# Exploring a minibinder against a carboxypeptidase regulatory-like domain

A tyrosine on a target loop offers a binder both an aromatic ring to lean on and a backbone to hydrogen-bond with. The target is a carboxypeptidase regulatory-like domain-containing protein from an Alphaproteobacteria bacterium, and the binder has 82 residues.

Target: MKFWYLAVAAIALGTAIGFAWPAAADPLPMDSPVTLNGVDTVCTGIGSAQDDPRWKSYPVRVEFSNGGSQYLAGAHVKLRSGATEIASFDCSGSWVLFRLKPGTYTIGATLTEQQTSGERSATFSPPASGQKRVVIQFPLPPNR

Starting binder: DEELRREFREALERYRYYFELVKRQIEVERDPELRERLRKRVRWGYRFFGPDPDGYPEESRAQLRALRRLVRELEEELRELQ

In silico complex, binder last:
């Protein structure tokens, strides 16, 4: 998604809108760590990036797949702790990595460019050591 | 979207062509480190666009971008073998 959006210089006078898509979150860069409200986050998971050694240090790996084992690329992701939304973004990859403090979190995901049965979610807690896989499945009809 | 379907089919045909070439190279490659690198190339694509035709992923712009990245990685590997 592009930047034409919320150049919303508080225009009081009936301005035609720099009307960003209201549901669009900023897309994360692929394969590049960012920090969102104190949470180190990476959107990745395509091709050779699956074996990047930097990703092994993240305690949580969220994966998007169909109803079987095939990866799906492209989800809008919301991460929450209780009622508090910590992060909301688009990821064009199949994996989202998080470095999170101990606690219980809920992640929700919606496929960004496909018809789907809606948002899918999971509740999880980061492990004390190692990496936990959190798989979000979207049981989609066969593509014929 | 007709344009997306056409672009996806074109990219998938290219992926399948290069995938087969890499598989053939694995069969004749005598350097075990290079052979394992080639096997990784095959494995990375399997979860996205493996040979199961009933598991054909949804045709979306995000999936097309993933497919094109996999194609580019196979092309680069094949070029390095020459």

All structures and binding outcomes here are computed, and none comes from an experiment. Each mutant changes the parent, meaning the best binder so far, and is compared with it.

## p.Phe48Leu + p.Ser60Glu + p.Arg69Asp

What follows from changing helix 2, the next loop and helix 3 together?

Prediction: Computed binding drops sharply, and no reliable complex emerges. The parent's Phe48 rests on target Ile46, Tyr71 and Ser94, and its Arg69 pairs with target Asp31. Losing the ring and reversing that charge could both hurt.

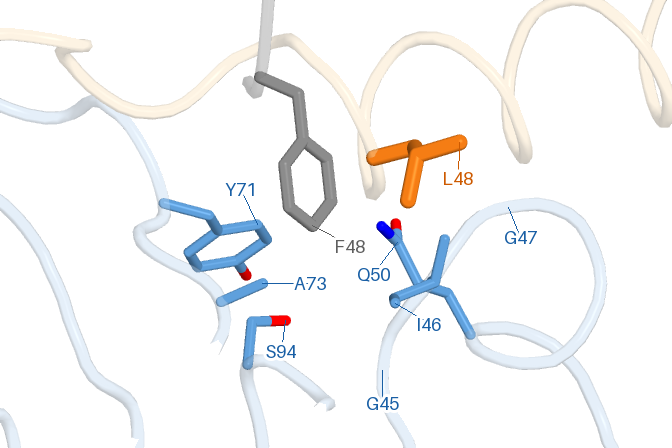
p.Phe48Leu overlaid on the parent's pose near target Ile46, Tyr71 and Ser94, with the old side chain gray, the new orange and target residues blue. Throughout, dashed lines are the polar contacts of just the one model drawn; some don't hold up in repeat predictions, and the text doesn't count them.

## p.Trp44Tyr

Does a smaller aromatic suit helix 2?

Prediction: Predicted binding is stronger, and this mutant becomes the parent. Like tryptophan, tyrosine lies against target Gly47, Ser48, Gln50 and Asp51 and hydrogen-bonds to Asp51. The unchanged contacts leave the gain unexplained.

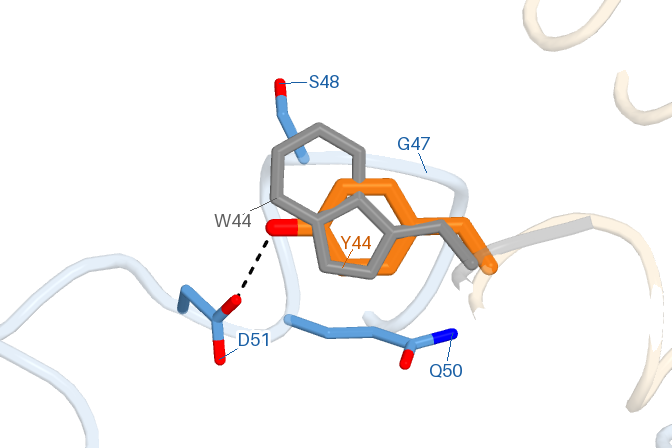
p.Trp44Tyr beside target Gly47, Ser48, Gln50 and Asp51.

## p.Tyr44Phe + p.Ala62Val + p.Arg69Lys

How do three conservative changes fare?

Prediction: The mutant is a far poorer predicted binder. Phe44 lacks the hydroxyl for bonding to target Asp51, and Lys69 trades the salt bridge with target Asp31 for a bond to Ile46's backbone. These losses may outweigh Val62's wider contact.

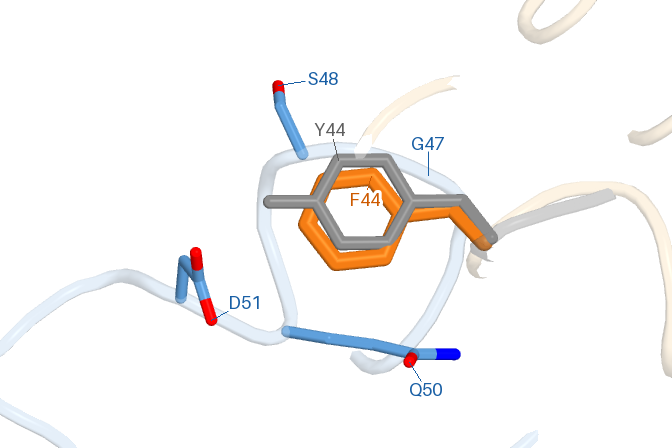
p.Tyr44Phe beside target Gln50 and Asp51.

## p.Phe49Asp + p.Pro57Arg + p.Ser60Arg

What do charges in and just before the binder's loop do?

Prediction: Predicted binding is much weaker, with no dependable placement. Of the original residues, only Ser60 steadily touches the target, at Glu113. Arginine may crowd that spot, or losing Phe49 and Pro57 may unsettle the binder's fold.

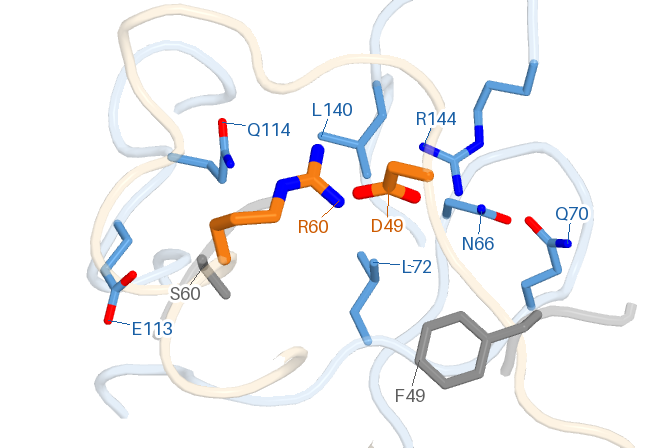
p.Ser60Arg and p.Phe49Asp overlaid on the parent's pose near target Gln70, Glu113 and Gln114.

## p.Tyr44Val + p.Phe48Pro + p.Arg65Glu

How does the interface respond to replacing two rings and a charge?

Prediction: Computed binding falls steeply, leaving the pose uncertain. Both aromatic side chains go, as does Arg65, which bonds to target Ser92. Proline may also distort helix 2.

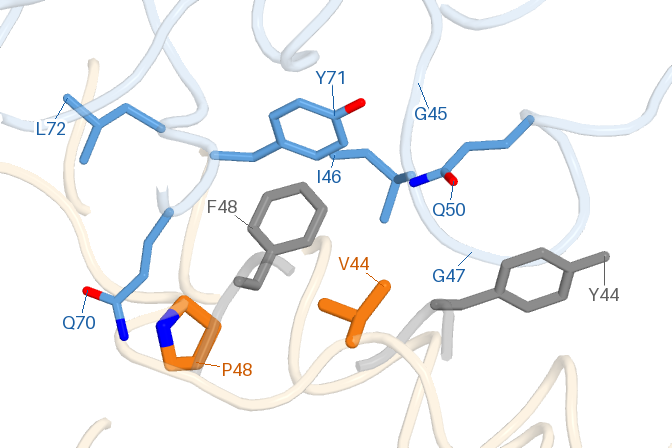
p.Tyr44Val and p.Phe48Pro overlaid on the parent's pose near target Ile46, Gln50 and Tyr71.

## p.Arg47Gln

Does binder position 47 need its charge?

Prediction: Computed binding holds level, and the parent stays. Gln47 keeps the packing and backbone pairing with target Tyr71, and bonds to target Gln50 instead of Ser69. Escaping the like charge of target Arg133 brings no net gain.

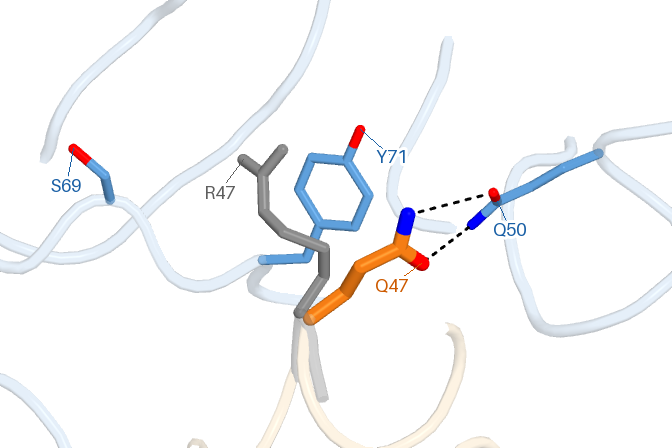
p.Arg47Gln among target Gln50, Ser69 and Tyr71.

## p.Phe48Trp + p.Glu58Leu + p.Glu73Pro

What happens with a larger ring and two fewer acids?

Prediction: Predicted binding is far weaker. Trp48 reaches further, to target Leu72 and Ala73, but Leu58 cannot hydrogen-bond to target Gln114. Pro73 gives up glutamate's bonds to target Ser48 and may kink helix 3.

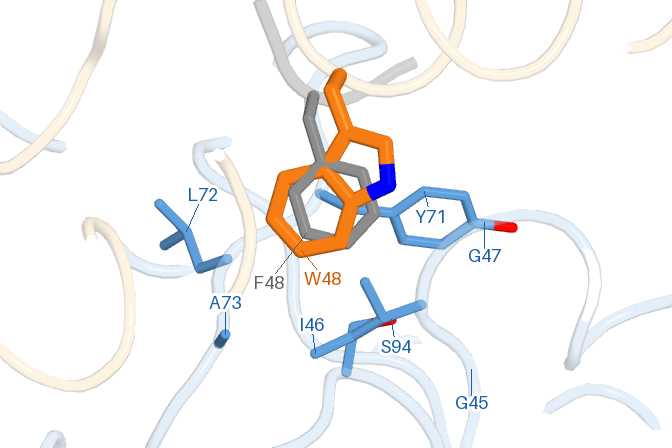
p.Phe48Trp among target Ile46, Tyr71, Leu72, Ala73 and Ser94.

## p.Phe48His

Can histidine stand in for this phenylalanine?

Prediction: Computed binding goes down. His48 still touches target Tyr71 but loses Ile46 and Ser94. A smaller, more polar ring probably fills this largely nonpolar spot less well.

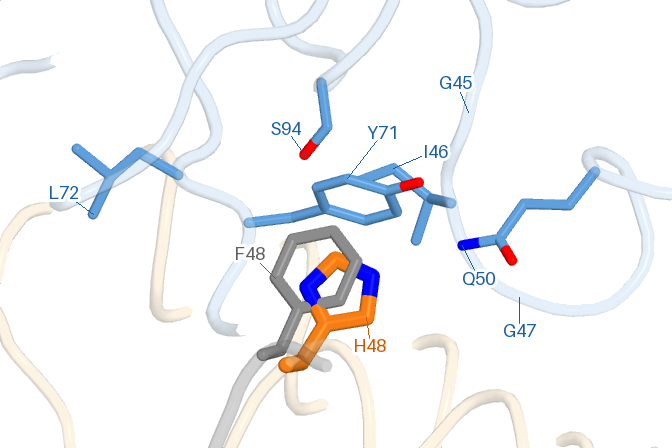
p.Phe48His near target Ile46, Tyr71 and Ser94.

## p.Ser60Asn

What does a slightly larger polar residue do in the loop?

Prediction: The mutant is a much poorer predicted binder. It sits differently on the target, and Asn60 loses serine's contact with target Glu113. Every replacement tried here is larger than serine, so space may be tight.

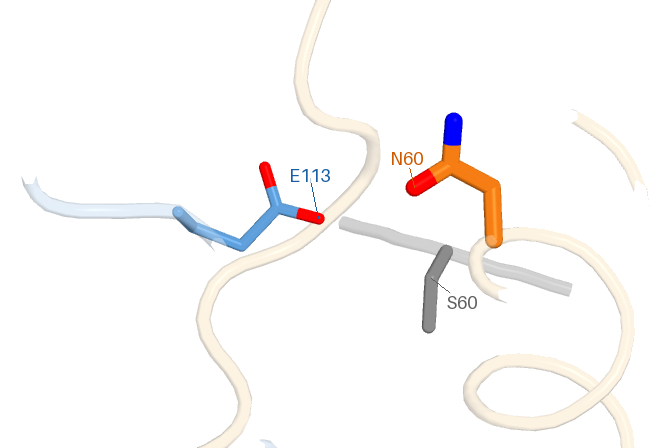
p.Ser60Asn near target Glu113, with the parent overlaid on the mutant's pose.

## p.Tyr44His + p.Phe48Tyr + p.Arg65Thr

How do more polar rings fare alongside a shorter residue 65?

Prediction: Predicted binding is weaker. His44 preserves tyrosine's contacts. Tyr48 bonds to target Ser94 and the Gly45 backbone but leaves Ile46, while Thr65 no longer reaches target Ser92. The new bonds apparently do not offset the losses.

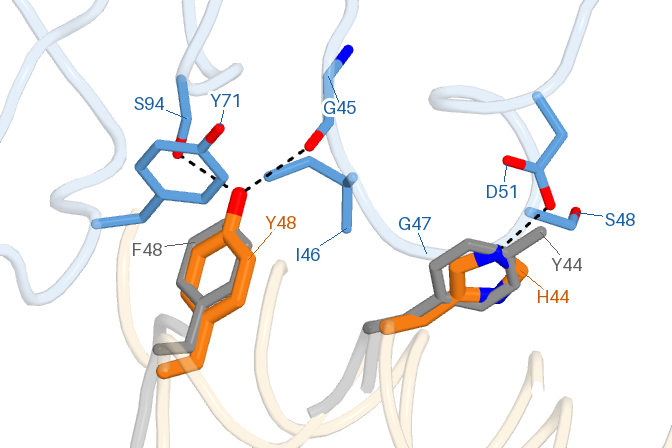
p.Phe48Tyr and p.Tyr44His near target Gly45, Ile46, Asp51 and Ser94.

## p.Tyr56Phe + p.Pro57Tyr + p.Glu58Tyr

What does an aromatic run in the loop do?

Prediction: Computed binding is about the same, so none of these changes is kept. Tyr58 exchanges a hydrogen bond with target Gln114 for packing against Leu111 and Gln114, still touching Leu140. Phe56 and Tyr57 only graze the target.

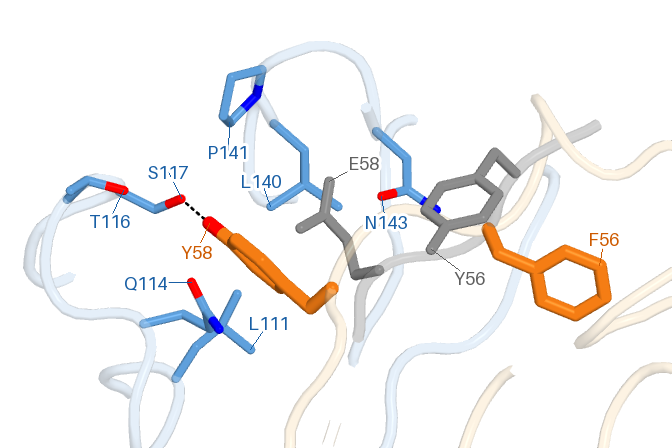
p.Glu58Tyr and p.Tyr56Phe near target Leu111, Gln114, Leu140 and Asn143.

## p.Arg47His

Does a ring suit binder position 47?

Prediction: This is a poorer predicted binder. His47 meets target Gln50 and Tyr71 just as glutamine does, so its contacts do not account for the decline.

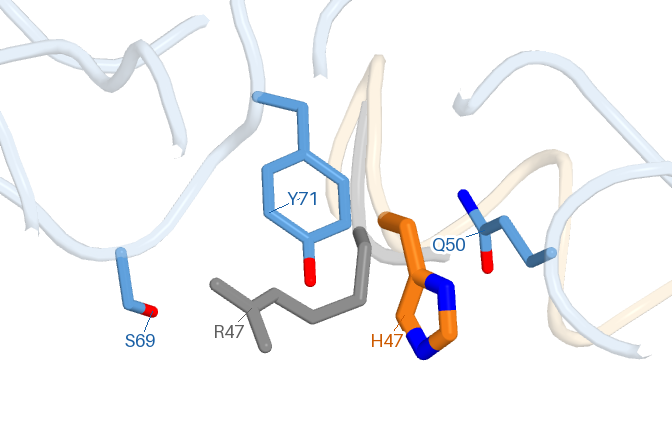
p.Arg47His among target Gln50, Ser69 and Tyr71.

## p.Arg47Glu

What if the charge is reversed?

Prediction: Predicted binding is essentially unchanged, and arginine stays. Glu47 bonds to target Gln50 and keeps the backbone pairing with Tyr71. Charge seems to matter little here.

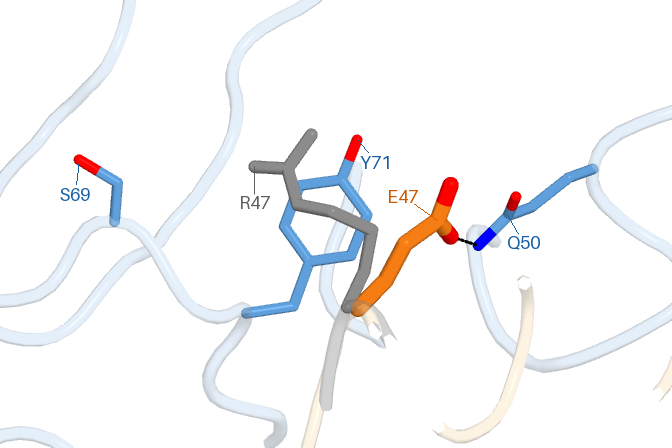
p.Arg47Glu among target Gln50, Ser69 and Tyr71.

## p.Leu70Phe

How does extra bulk on helix 3 fare?

Prediction: Computed binding goes down. Leucine merely brushes target Gly47, whereas phenylalanine presses on Ile46 and Gly47. The added contact does not help, perhaps because the ring crowds this loop.

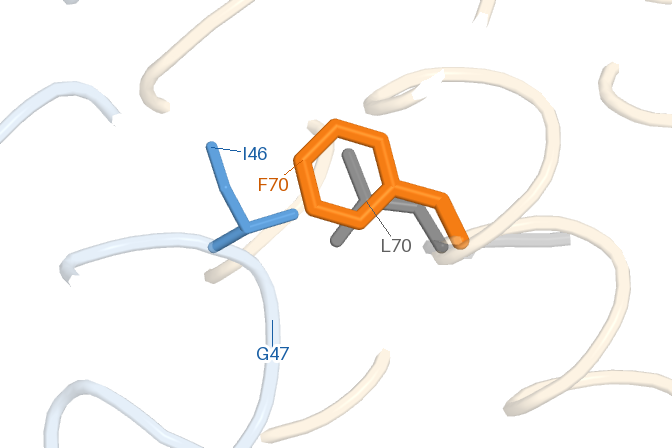
p.Leu70Phe beside target Ile46 and Gly47.

## p.Arg43Glu + p.Arg47Glu + p.Pro57Val

What do two charge reversals and a loop valine do?

Prediction: The mutant is a comparable predicted binder, and the parent stands. Position 43 stays clear of the target, Glu47 again bonds to target Gln50, and Val57's backbone bonds to target Asn143 without evident benefit.

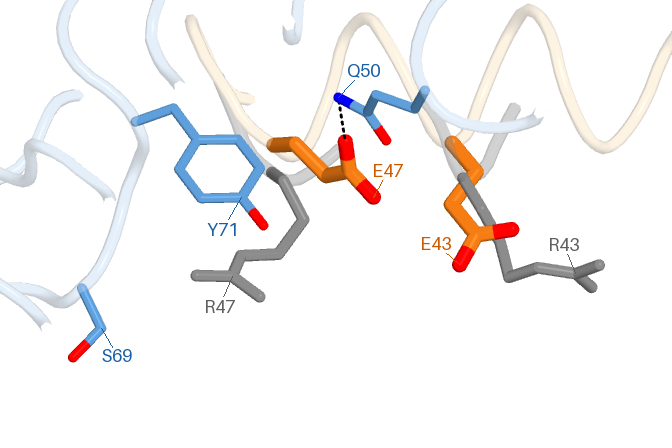
p.Arg47Glu and p.Arg43Glu, with target Gln50, Ser69 and Tyr71.

## p.Arg41Tyr + p.Phe48Val + p.Glu73Leu

What follows from reshaping both helices' contacts?

Prediction: Predicted binding is much weaker, and no credible pose results. Arg41 hardly contacts the target. The likelier causes are the loss of Phe48's ring and of Glu73's bonds to target Ser48.

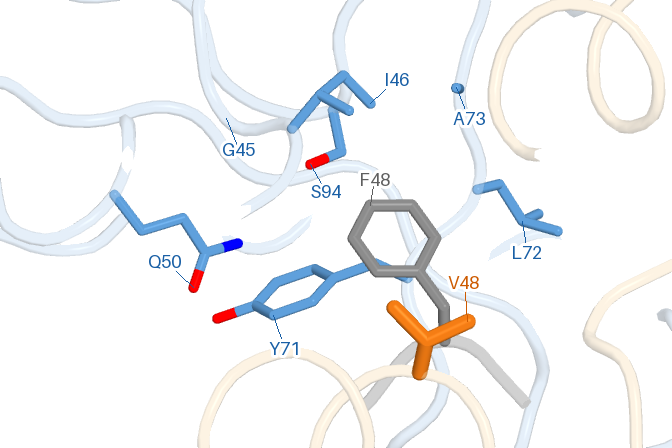
p.Phe48Val overlaid on the parent's pose near target Ile46, Tyr71 and Ser94.

## p.Arg61Ala + p.Arg69Glu + p.Glu73Met

How much do helix 3's charged residues matter?

Prediction: Computed binding goes down sharply. Ala61 loses contact with target Glu113. Glu69 and Met73 still pack, but the salt bridge to target Asp31 and the bonds to target Ser48 vanish. Packing alone seems insufficient here.

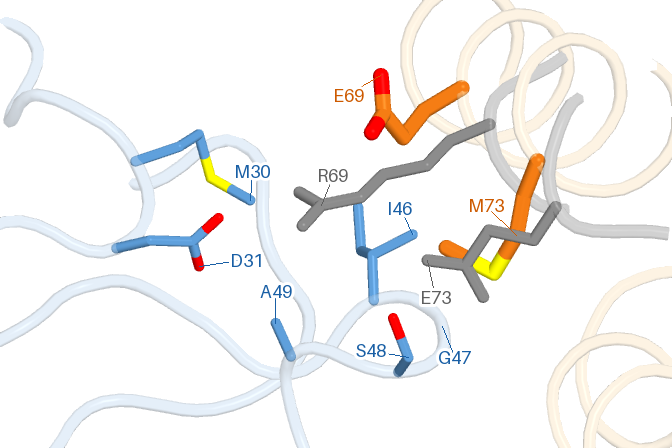
p.Glu73Met and p.Arg69Glu near target Asp31, Ile46 and Ser48.

## p.Arg47Gln + p.Glu58Tyr + p.Leu70Ile

How do two earlier changes combine with an isoleucine?

Prediction: Predicted binding is stronger, and all three changes are kept. Tyr58 nestles among target Leu72, Leu111, Gln114 and Leu140, Gln47 bonds to target Gln50, and Ile70 grazes target Ile46. Binder Lys40 also pairs with target Asp51. Gln47 and Tyr58 each appear earlier in mutants that match their parent, and Ile70 is never tried alone, so no single change earns the credit.

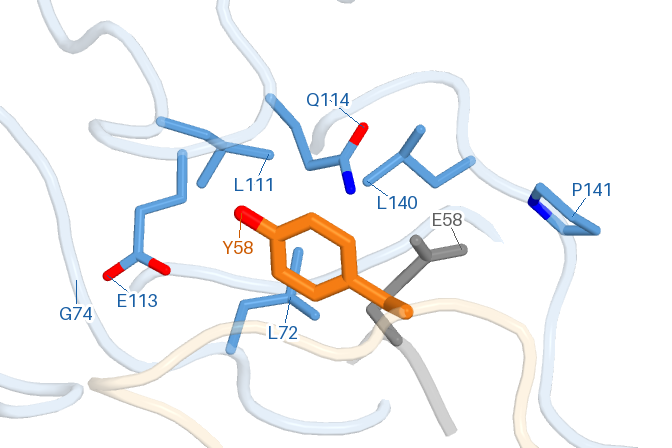
p.Glu58Tyr among target Leu72, Leu111, Gln114 and Leu140.

## What this target wants

The best design carries p.Trp44Tyr + p.Arg47Gln + p.Glu58Tyr + p.Leu70Ile. It is a far better predicted binder than the start, with a confidently modelled interface.

Final binder: DEELRREFREALERYRYYFELVKRQIEVERDPELRERLRKRVRYGYQFFGPDPDGYPYESRAQLRALRRIVRELEEELRELQ

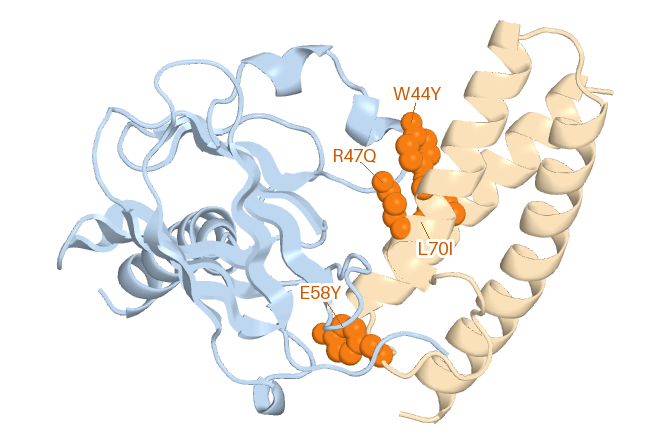
The final complex, with the target pale blue, the binder pale orange and the changed side chains as orange spheres.

On helix 2, the predictions favor Phe48 against target Ile46, Tyr71 and Ser94, and an aromatic hydrogen-bond donor, best tyrosine, at binder position 44 facing target Asp51. Position 47 pairs with target Tyr71 through its backbone and accepts glutamine, glutamate or arginine.

In the binder's loop, they favor small Ser60 beside target Glu113 and accommodate Tyr58 on the patch around target Leu111 and Leu140. On helix 3, they favor keeping Arg61 at target Glu113, Arg65 at Ser92, Arg69 at Asp31 and Glu73 at Ser48, although these are only changed in combination.

The predictions argue against histidine at binder positions 47 or 48, larger residues at 60, phenylalanine at 70 and, less directly, prolines in the helices or trading polar anchors for packing alone.